# Designing a minibinder for a phage gp6-like head-tail connector protein

The target is a phage gp6-like head-tail connector protein from Eubacteriales.

Target sequence: MDKESIIENLIIYLGESDKRIISLLVDLACQNVVNRRYPFGYAEEQEQAAIAQYSNVVFRAVVYAYNMQGAEGQSSHSENGVSRSYIEEDKLYTEIVPVCKVL

Starting binder sequence: QNFDSDDLVEFEVELPPAKGSGKLFDEIMRTHKEAKADRGSISLRLRHRRAIKRWYELWEAQQ

The predicted pose of the binder on its target:
Amino acid sequence: MDKESIIENLIIYLGESDKRIISLLVDLACQNVVNRRYPFGYAEEQEQAAIAQYSNVVFRAVVYAYNMQGAEGQSSHSENGVSRSYIEEDKLYTEIVPVCKVL
Amino acid sequence: QNFDSDDLVEFEVELPPAKGSGKLFDEIMRTHKEAKADRGSISLRLRHRRAIKRWYELWEAQQ
């Protein structure tokens, strides 16, 4: 699944009509995925391949970030489980298998 | 010797998931950077490849 398809699916899933919000979160999640997949650097084709291979990670990361943004704006008066949720954010990307460059 | 030996060909391998591998991942990254900065050093390339070999040994031990 490419980035544009991920954006369209997330608009539907989250019920968010402002594409700009979803697009920003997708860009950030994609950057995290690609940097975890190719920490030694990448070409454009590898960037696209990493997003396609880990599109489920991108999707889940955007959903997590979207829900945290909404909860943070509404729950500025509530602190009940937020620190556990931040720990789970780091775990979203741990399944990504990094590609190493060998000299 | 009279060719573009400074542009050493890199190849790519996946680092399969290994528990307790964070320190070793940092070593792989560091040794790659050092070897790339001094492309004529055989010892730096061997250090880099040894760090990658240790990753695979760690991964194999967990299978």
């Amino acid at each position: 699944m490419d980035k544009e398809s991920i954006i369209e699916n997330l608009i539907i899933y989250l019920g968010e009509s402002d594409k700009r919000i979803i697009s920003l979160l997708v860009d950030l999640a994609c950057q995290n995925v690609v940097n975890r997949r190719y920490p030694f650097g990448y070409a454009e084709e590898q960037e696209q391949a990493a997003i396609a291979q880990y599109s489920n990670v991108v999707f889940r990361a955007v959903v997590y970030a979207y829900n945290m943004q909404g909860a943070e704006g509404q729950s500025s008066h509530s602190e009940n489980g937020v620190s556990r949720s931040y720990i789970e954010e780091d775990k979203l990307y741990t399944e990504i298998v990094p590609v190493c460059k060998v000299l | 010797q009279n060719f573009d030996s400074d542009d050493l060909v890199e190849f790519e391998v996946e680092l399969p998931p290994a528990k307790g591998s964070g320190k070793l991942f940092d070593e792989i990254m560091r040794t790659h950077k050092e070897a790339k900065a001094d492309r004529g050093s055989i010892s730096l390339r061997l250090r880099h490849r040894r760090a990658i070999k240790r990753w695979y040994e760690l991964w194999e031990a967990q299978q």

All structures and binding outcomes here are computed predictions, and none has been checked by experiment.

## The binder's first strand and its flanking loops

The first mutant, V9M, scores about the same as the starting design, which remains the baseline. Binder Val9 lies in the loop before the first strand and only grazes target Val102. Methionine does likewise, so its extra reach appears to find nothing useful.

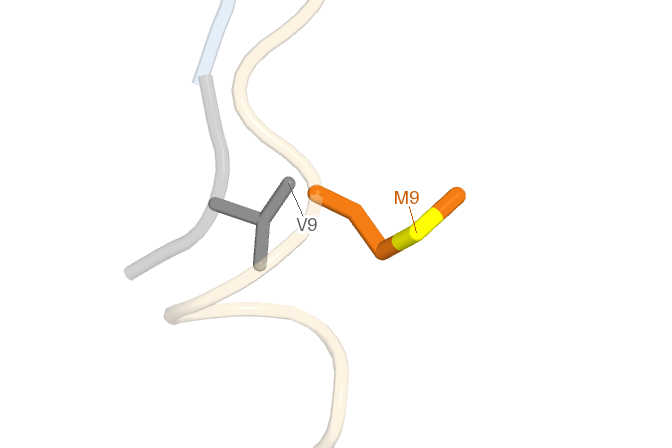
V9M, with no target residue near enough to draw; close-ups show the old side chain in gray, the new one in orange and target residues in blue. The close-ups each come from a single predicted structure, whose polar contacts are dashed; only those that persist from model to model count as bonds in the text.

E14D is predicted to be harmless, but it brings no gain and is not kept. On the binder's first strand, Glu14 forms a salt bridge with target Arg37 and rests against target Val97. Aspartate is one methylene shorter and preserves both interactions, suggesting some latitude in the length of this acidic side chain.

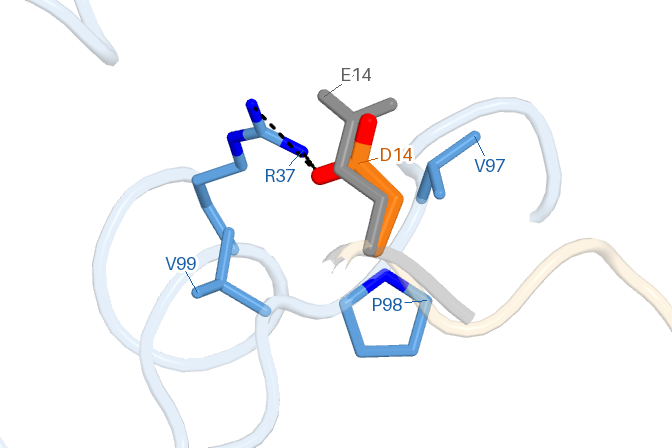
E14D with target Arg37, Val97, Pro98 and Val99.

With V13N, computed binding goes down sharply. Binder Val13 pairs its backbone with that of target Cys100 through hydrogen bonding, while its side chain lies against target Val102. The mutant cannot be placed reliably on the target, so its contacts are unknown. Asparagine is polar and less inclined than valine to form a strand, and either property could unsettle this pairing.

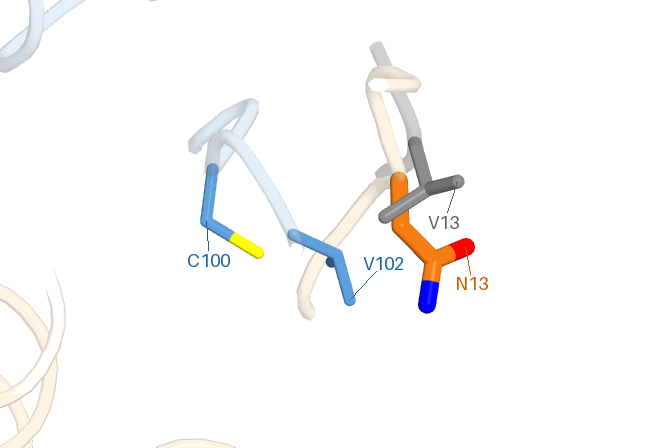
V13N with target Cys100 and Val102.

The L15K mutant scores far below the baseline. Just past the strand, binder Leu15 hydrogen-bonds backbone to backbone with target Pro98 and nestles against target Cys100. No trustworthy binding arrangement emerges with lysine. It has the same backbone groups to offer, so the likely problem is a charged side chain where a nonpolar one fits.

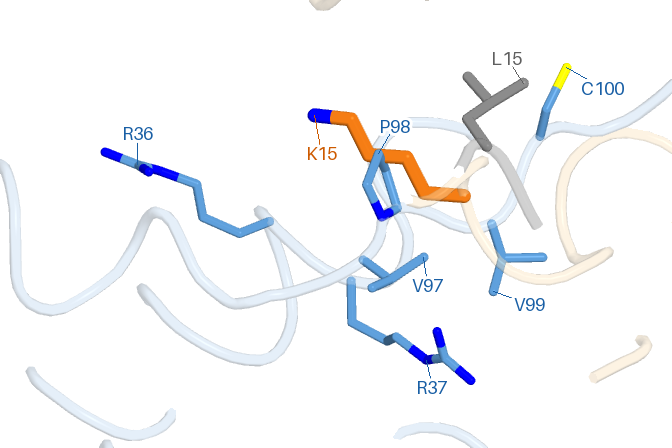
L15K laid onto the earlier design's pose, with target Arg36, Arg37 and Val97 through Cys100.

E14Q makes the modelled interaction weaker. Glutamine keeps the binder's contact with target Val97, but the salt bridge to target Arg37 becomes a hydrogen bond from a neutral amide. Glutamine preserves size and loses ground, whereas aspartate preserves charge and is tolerated. Together they suggest that negative charge is what matters at position 14.

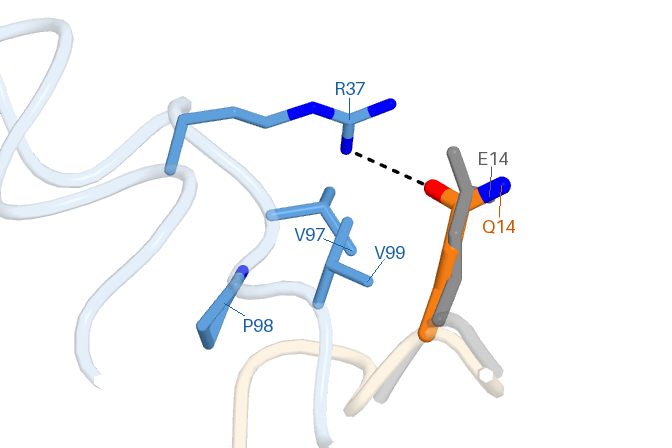
E14Q with target Arg37, Val97, Pro98 and Val99.

## Aromatic side chains on the first helix and strand

F25Y underperforms the baseline in silico. Phe25, on the binder's first helix, sits against target Pro39 and Pro98, and tyrosine touches the same prolines. The contacts alone do not explain the loss. One possibility is that the added hydroxyl is partly shielded from water without gaining a hydrogen-bond partner.

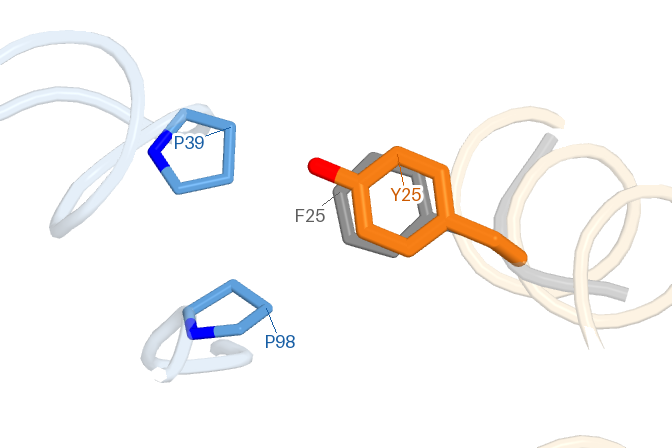
F25Y with target Pro39 and Pro98.

H32Y scores above the starting design and becomes the new baseline. Further along the same helix, binder His32 contacts target Phe40, Lys101 and Leu103, and tyrosine keeps these partners. Elsewhere, binder Phe25 gains contact with target Phe40, while binder Glu10 no longer rests on target Lys101. The larger ring plausibly covers this patch better, since even lysine offers a nonpolar surface along its stem.

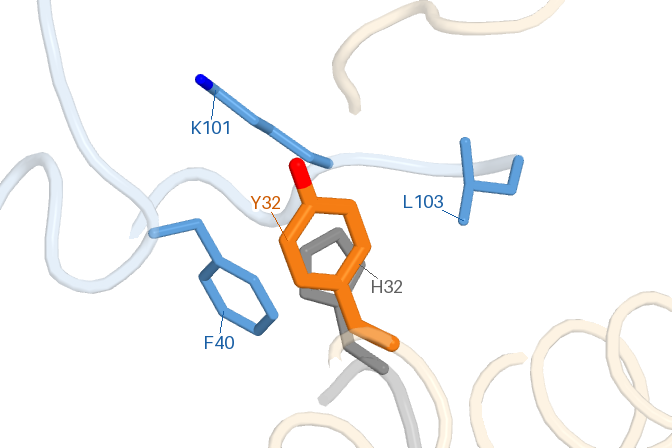
H32Y with target Phe40, Lys101 and Leu103.

Adding F11Y leaves computed binding essentially unchanged, and the baseline keeps Phe11. This binder strand residue meets target Val102 through both backbone hydrogen bonding and packing. Tyrosine reproduces the arrangement, and its hydroxyl seems to matter little. The same replacement is predicted to be harmful at position 25, a reminder that a change is only conservative relative to its surroundings.

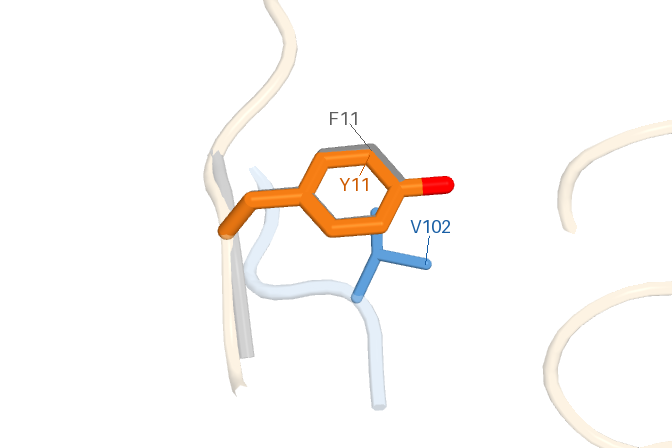
F11Y with target Val102.

## The loop after the strand

P17N outperforms the baseline in silico and is carried forward alongside H32Y. Binder Pro17 leans on target Val97, whereas asparagine gives up that contact and hydrogen-bonds to the backbone of target Thr94. An amide suits exposed backbone because it can both donate and accept hydrogen bonds. The new bond may account for the gain, although removing proline also frees the loop, and this mutant cannot separate the two effects.

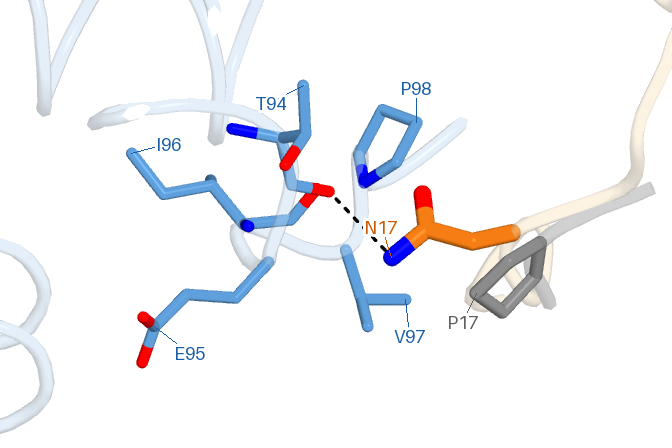
P17N with target residues Thr94 through Pro98.

## The second helix and the strand region

The replacement H48W is predicted to be very harmful. On the binder's second helix, His48 hydrogen-bonds to the backbone of target Lys101 and fits against target Val102 and Leu103. With tryptophan, the binder's placement is too uncertain to interpret. The fused rings may be too bulky for this site, or may hold their NH group away from the backbone that histidine reaches.

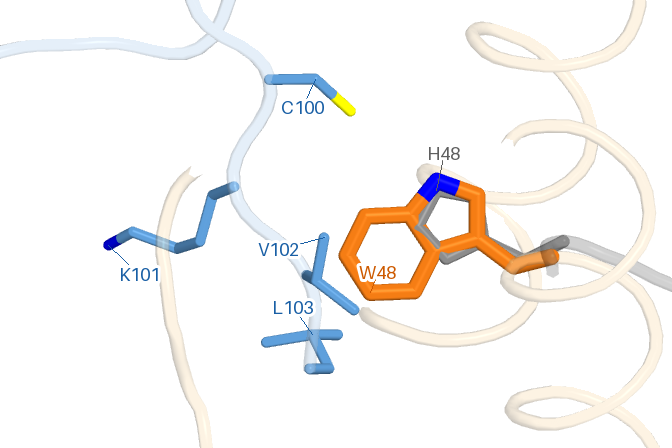
H48W with target Cys100, Lys101, Val102 and Leu103.

The modelled interaction gets much weaker with E14K. Where binder Glu14 offers a salt bridge, lysine puts a positive charge next to target Arg37, and the packing against target Val97 is gone. Binder Phe25 and Ile28 also lose contact with target Phe40, as does binder Arg49 with target Val102. The series at position 14 fits an electrostatic explanation: either acid serves, a neutral amide costs something, and a repelling charge costs much more.

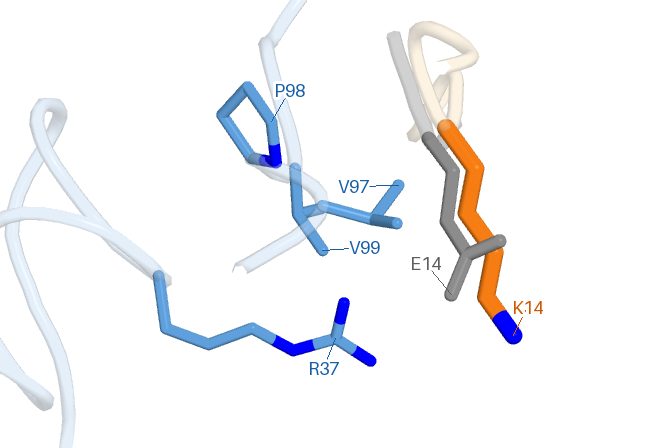
E14K with target Arg37, Val97, Pro98 and Val99.

V9I scores roughly level with the baseline and is not adopted. Binder Val9 brushes target Val102 from its loop, and isoleucine brushes target Leu103 as well. Such glancing contact probably buries too little surface to make a difference.

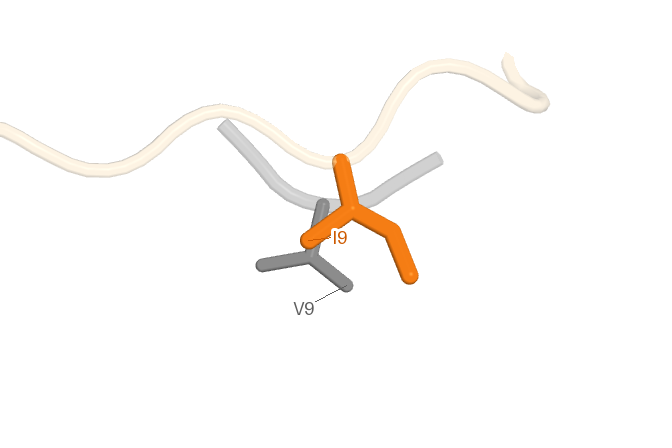
V9I, with no target residue close enough to be shown.

Computed binding goes down with R49F. Arg49, on the binder's second helix, lies along target Val102 and hydrogen-bonds to the backbone of target Leu103. Phenylalanine finds no lasting contact with the target, and neighboring binder His48 loses its packing against target Leu103. Arginine seems suited here because it combines a flexible hydrocarbon stem with a polar tip, which a rigid nonpolar ring cannot imitate.

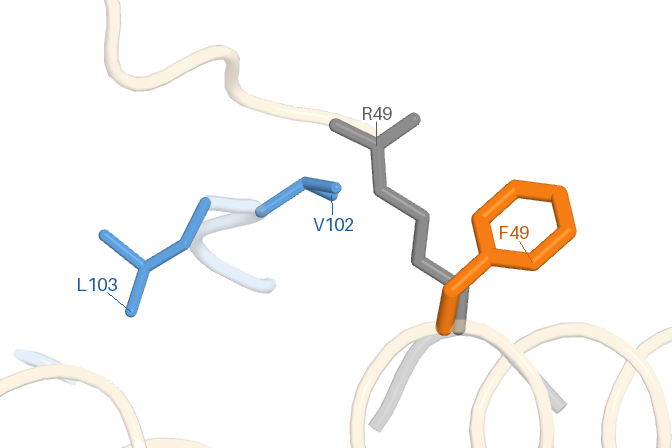
R49F with target Val102 and Leu103.

V9L is predicted to be neutral, so valine stays. Like the original binder residue, leucine only skims target Val102. Methionine, isoleucine and leucine all behave much like valine here, which suggests that this loop position is too peripheral for the shape of a nonpolar side chain to count.

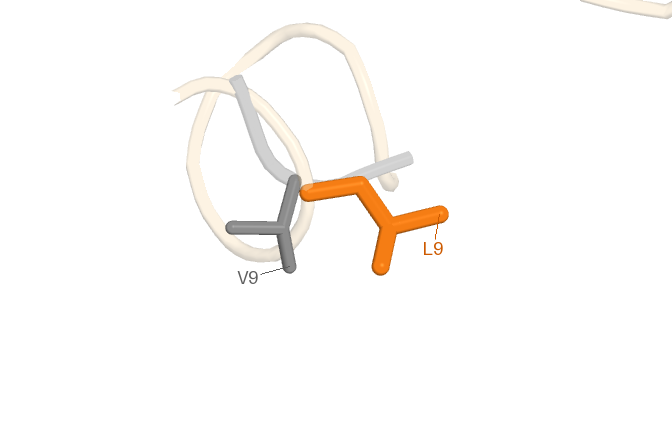
V9L, with no target residue within drawing range.

## Around target Phe40 and Val102

The M29I mutant scores below the baseline. From the binder's first helix, Met29 spans target Pro39 and Phe40. Isoleucine keeps only the Phe40 contact, and binder Phe25 loses its own contact with that target ring. Both side chains are hydrophobic, so shape is the likely cause: methionine is long and flexible, while isoleucine is shorter and branches close to the backbone.

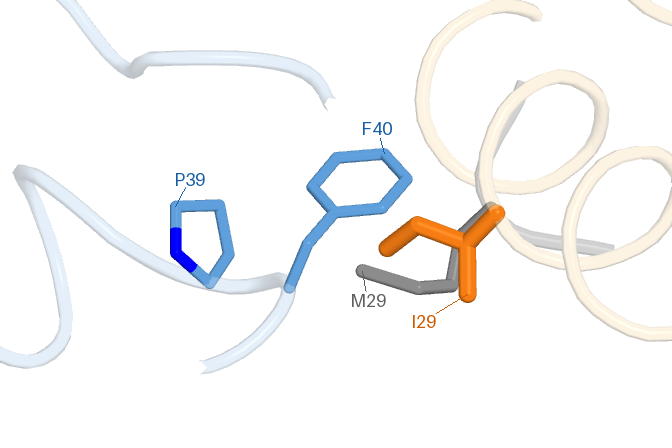
M29I with target Pro39 and Phe40.

F11Y, now tried on the H32Y/P17N baseline, makes no appreciable difference to computed binding and is left out. Tyrosine on the binder's strand again retains the backbone hydrogen bonding and packing with target Val102. The change at binder position 17 does not appear to create a use for the hydroxyl.

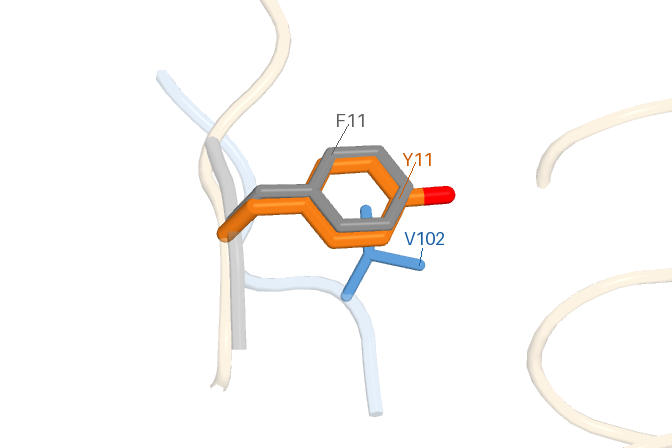
F11Y in the H32Y/P17N design, with target Val102.

Y32Q is predicted to be harmful, and tyrosine is retained. Glutamine on the binder's first helix still touches target Phe40 and Leu103, but trades packing against target Lys101 for a hydrogen bond to its backbone. Other contacts appear too: binder Glu10 forms a salt bridge with target Lys101, binder Glu12 rests against that lysine, and binder Arg45 hydrogen-bonds to the backbone of target Leu103. Meanwhile, binder Met29 loses touch with target Pro39. The added interactions apparently fail to repay the loss of the ring and the nearby packing, perhaps because polar groups must give up water to pair with each other.

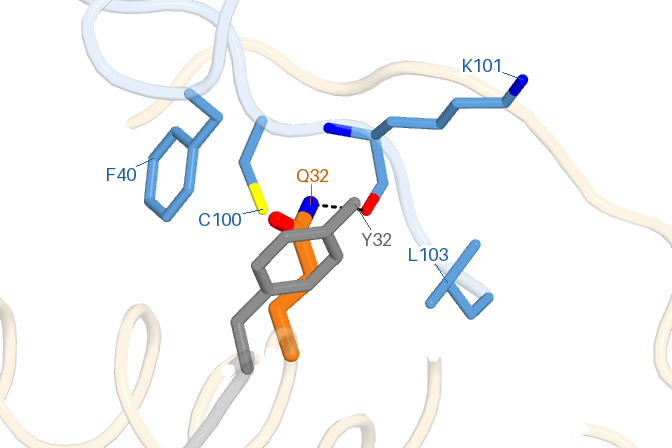
Y32Q with target Phe40, Cys100, Lys101 and Leu103.

## The whole interface

The best design is H32Y/P17N. It scores far above the starting binder, and its interface is predicted with confidence.

Final binder sequence: QNFDSDDLVEFEVELPNAKGSGKLFDEIMRTYKEAKADRGSISLRLRHRRAIKRWYELWEAQQ

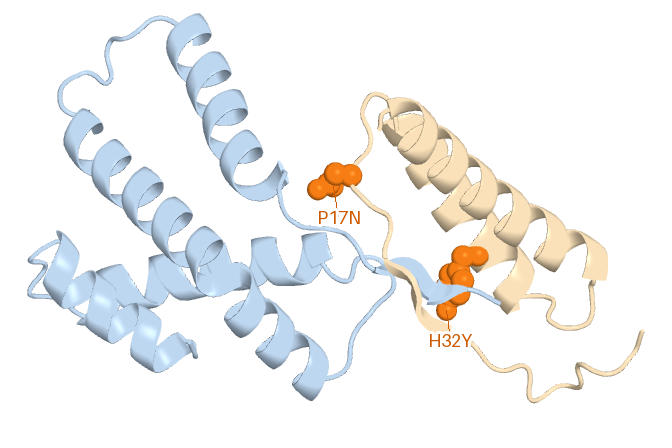
The final complex, with the target in pale blue, the binder in pale orange and the H32Y/P17N side chains as orange spheres.

The predictions favor a binder that pairs its backbone with the target's Pro98 to Val102 stretch, using binder positions 11, 13 and 15. Phenylalanine or tyrosine serves at 11, while nonpolar Val13 and Leu15 are strongly preferred to asparagine and lysine, respectively. Binder position 14 calls for an acid facing target Arg37, and asparagine at 17 does better than proline, reaching the backbone of target Thr94.

Over the target's Pro39 and Phe40 patch, the models favor aromatic and flexible nonpolar side chains from the binder's first helix: Phe25, Met29 and Tyr32. On its second helix, they favor His48 and Arg49, which combine packing with hydrogen bonds to the target backbone at Lys101 and Leu103. Binder Glu10, Glu12, Ile28, Arg45 and Ile52 also touch the target, but their preferences are untested.

The changes to avoid most, according to the predictions, are asparagine at binder position 13, lysine at 14 or 15, and a bulky tryptophan at 48. Smaller penalties come from neutralizing 14, adding a hydroxyl at 25, branching at 29, removing the ring at 32 or putting phenylalanine at 49. Exchanging nonpolar side chains at the outlying position 9 offers no expected benefit.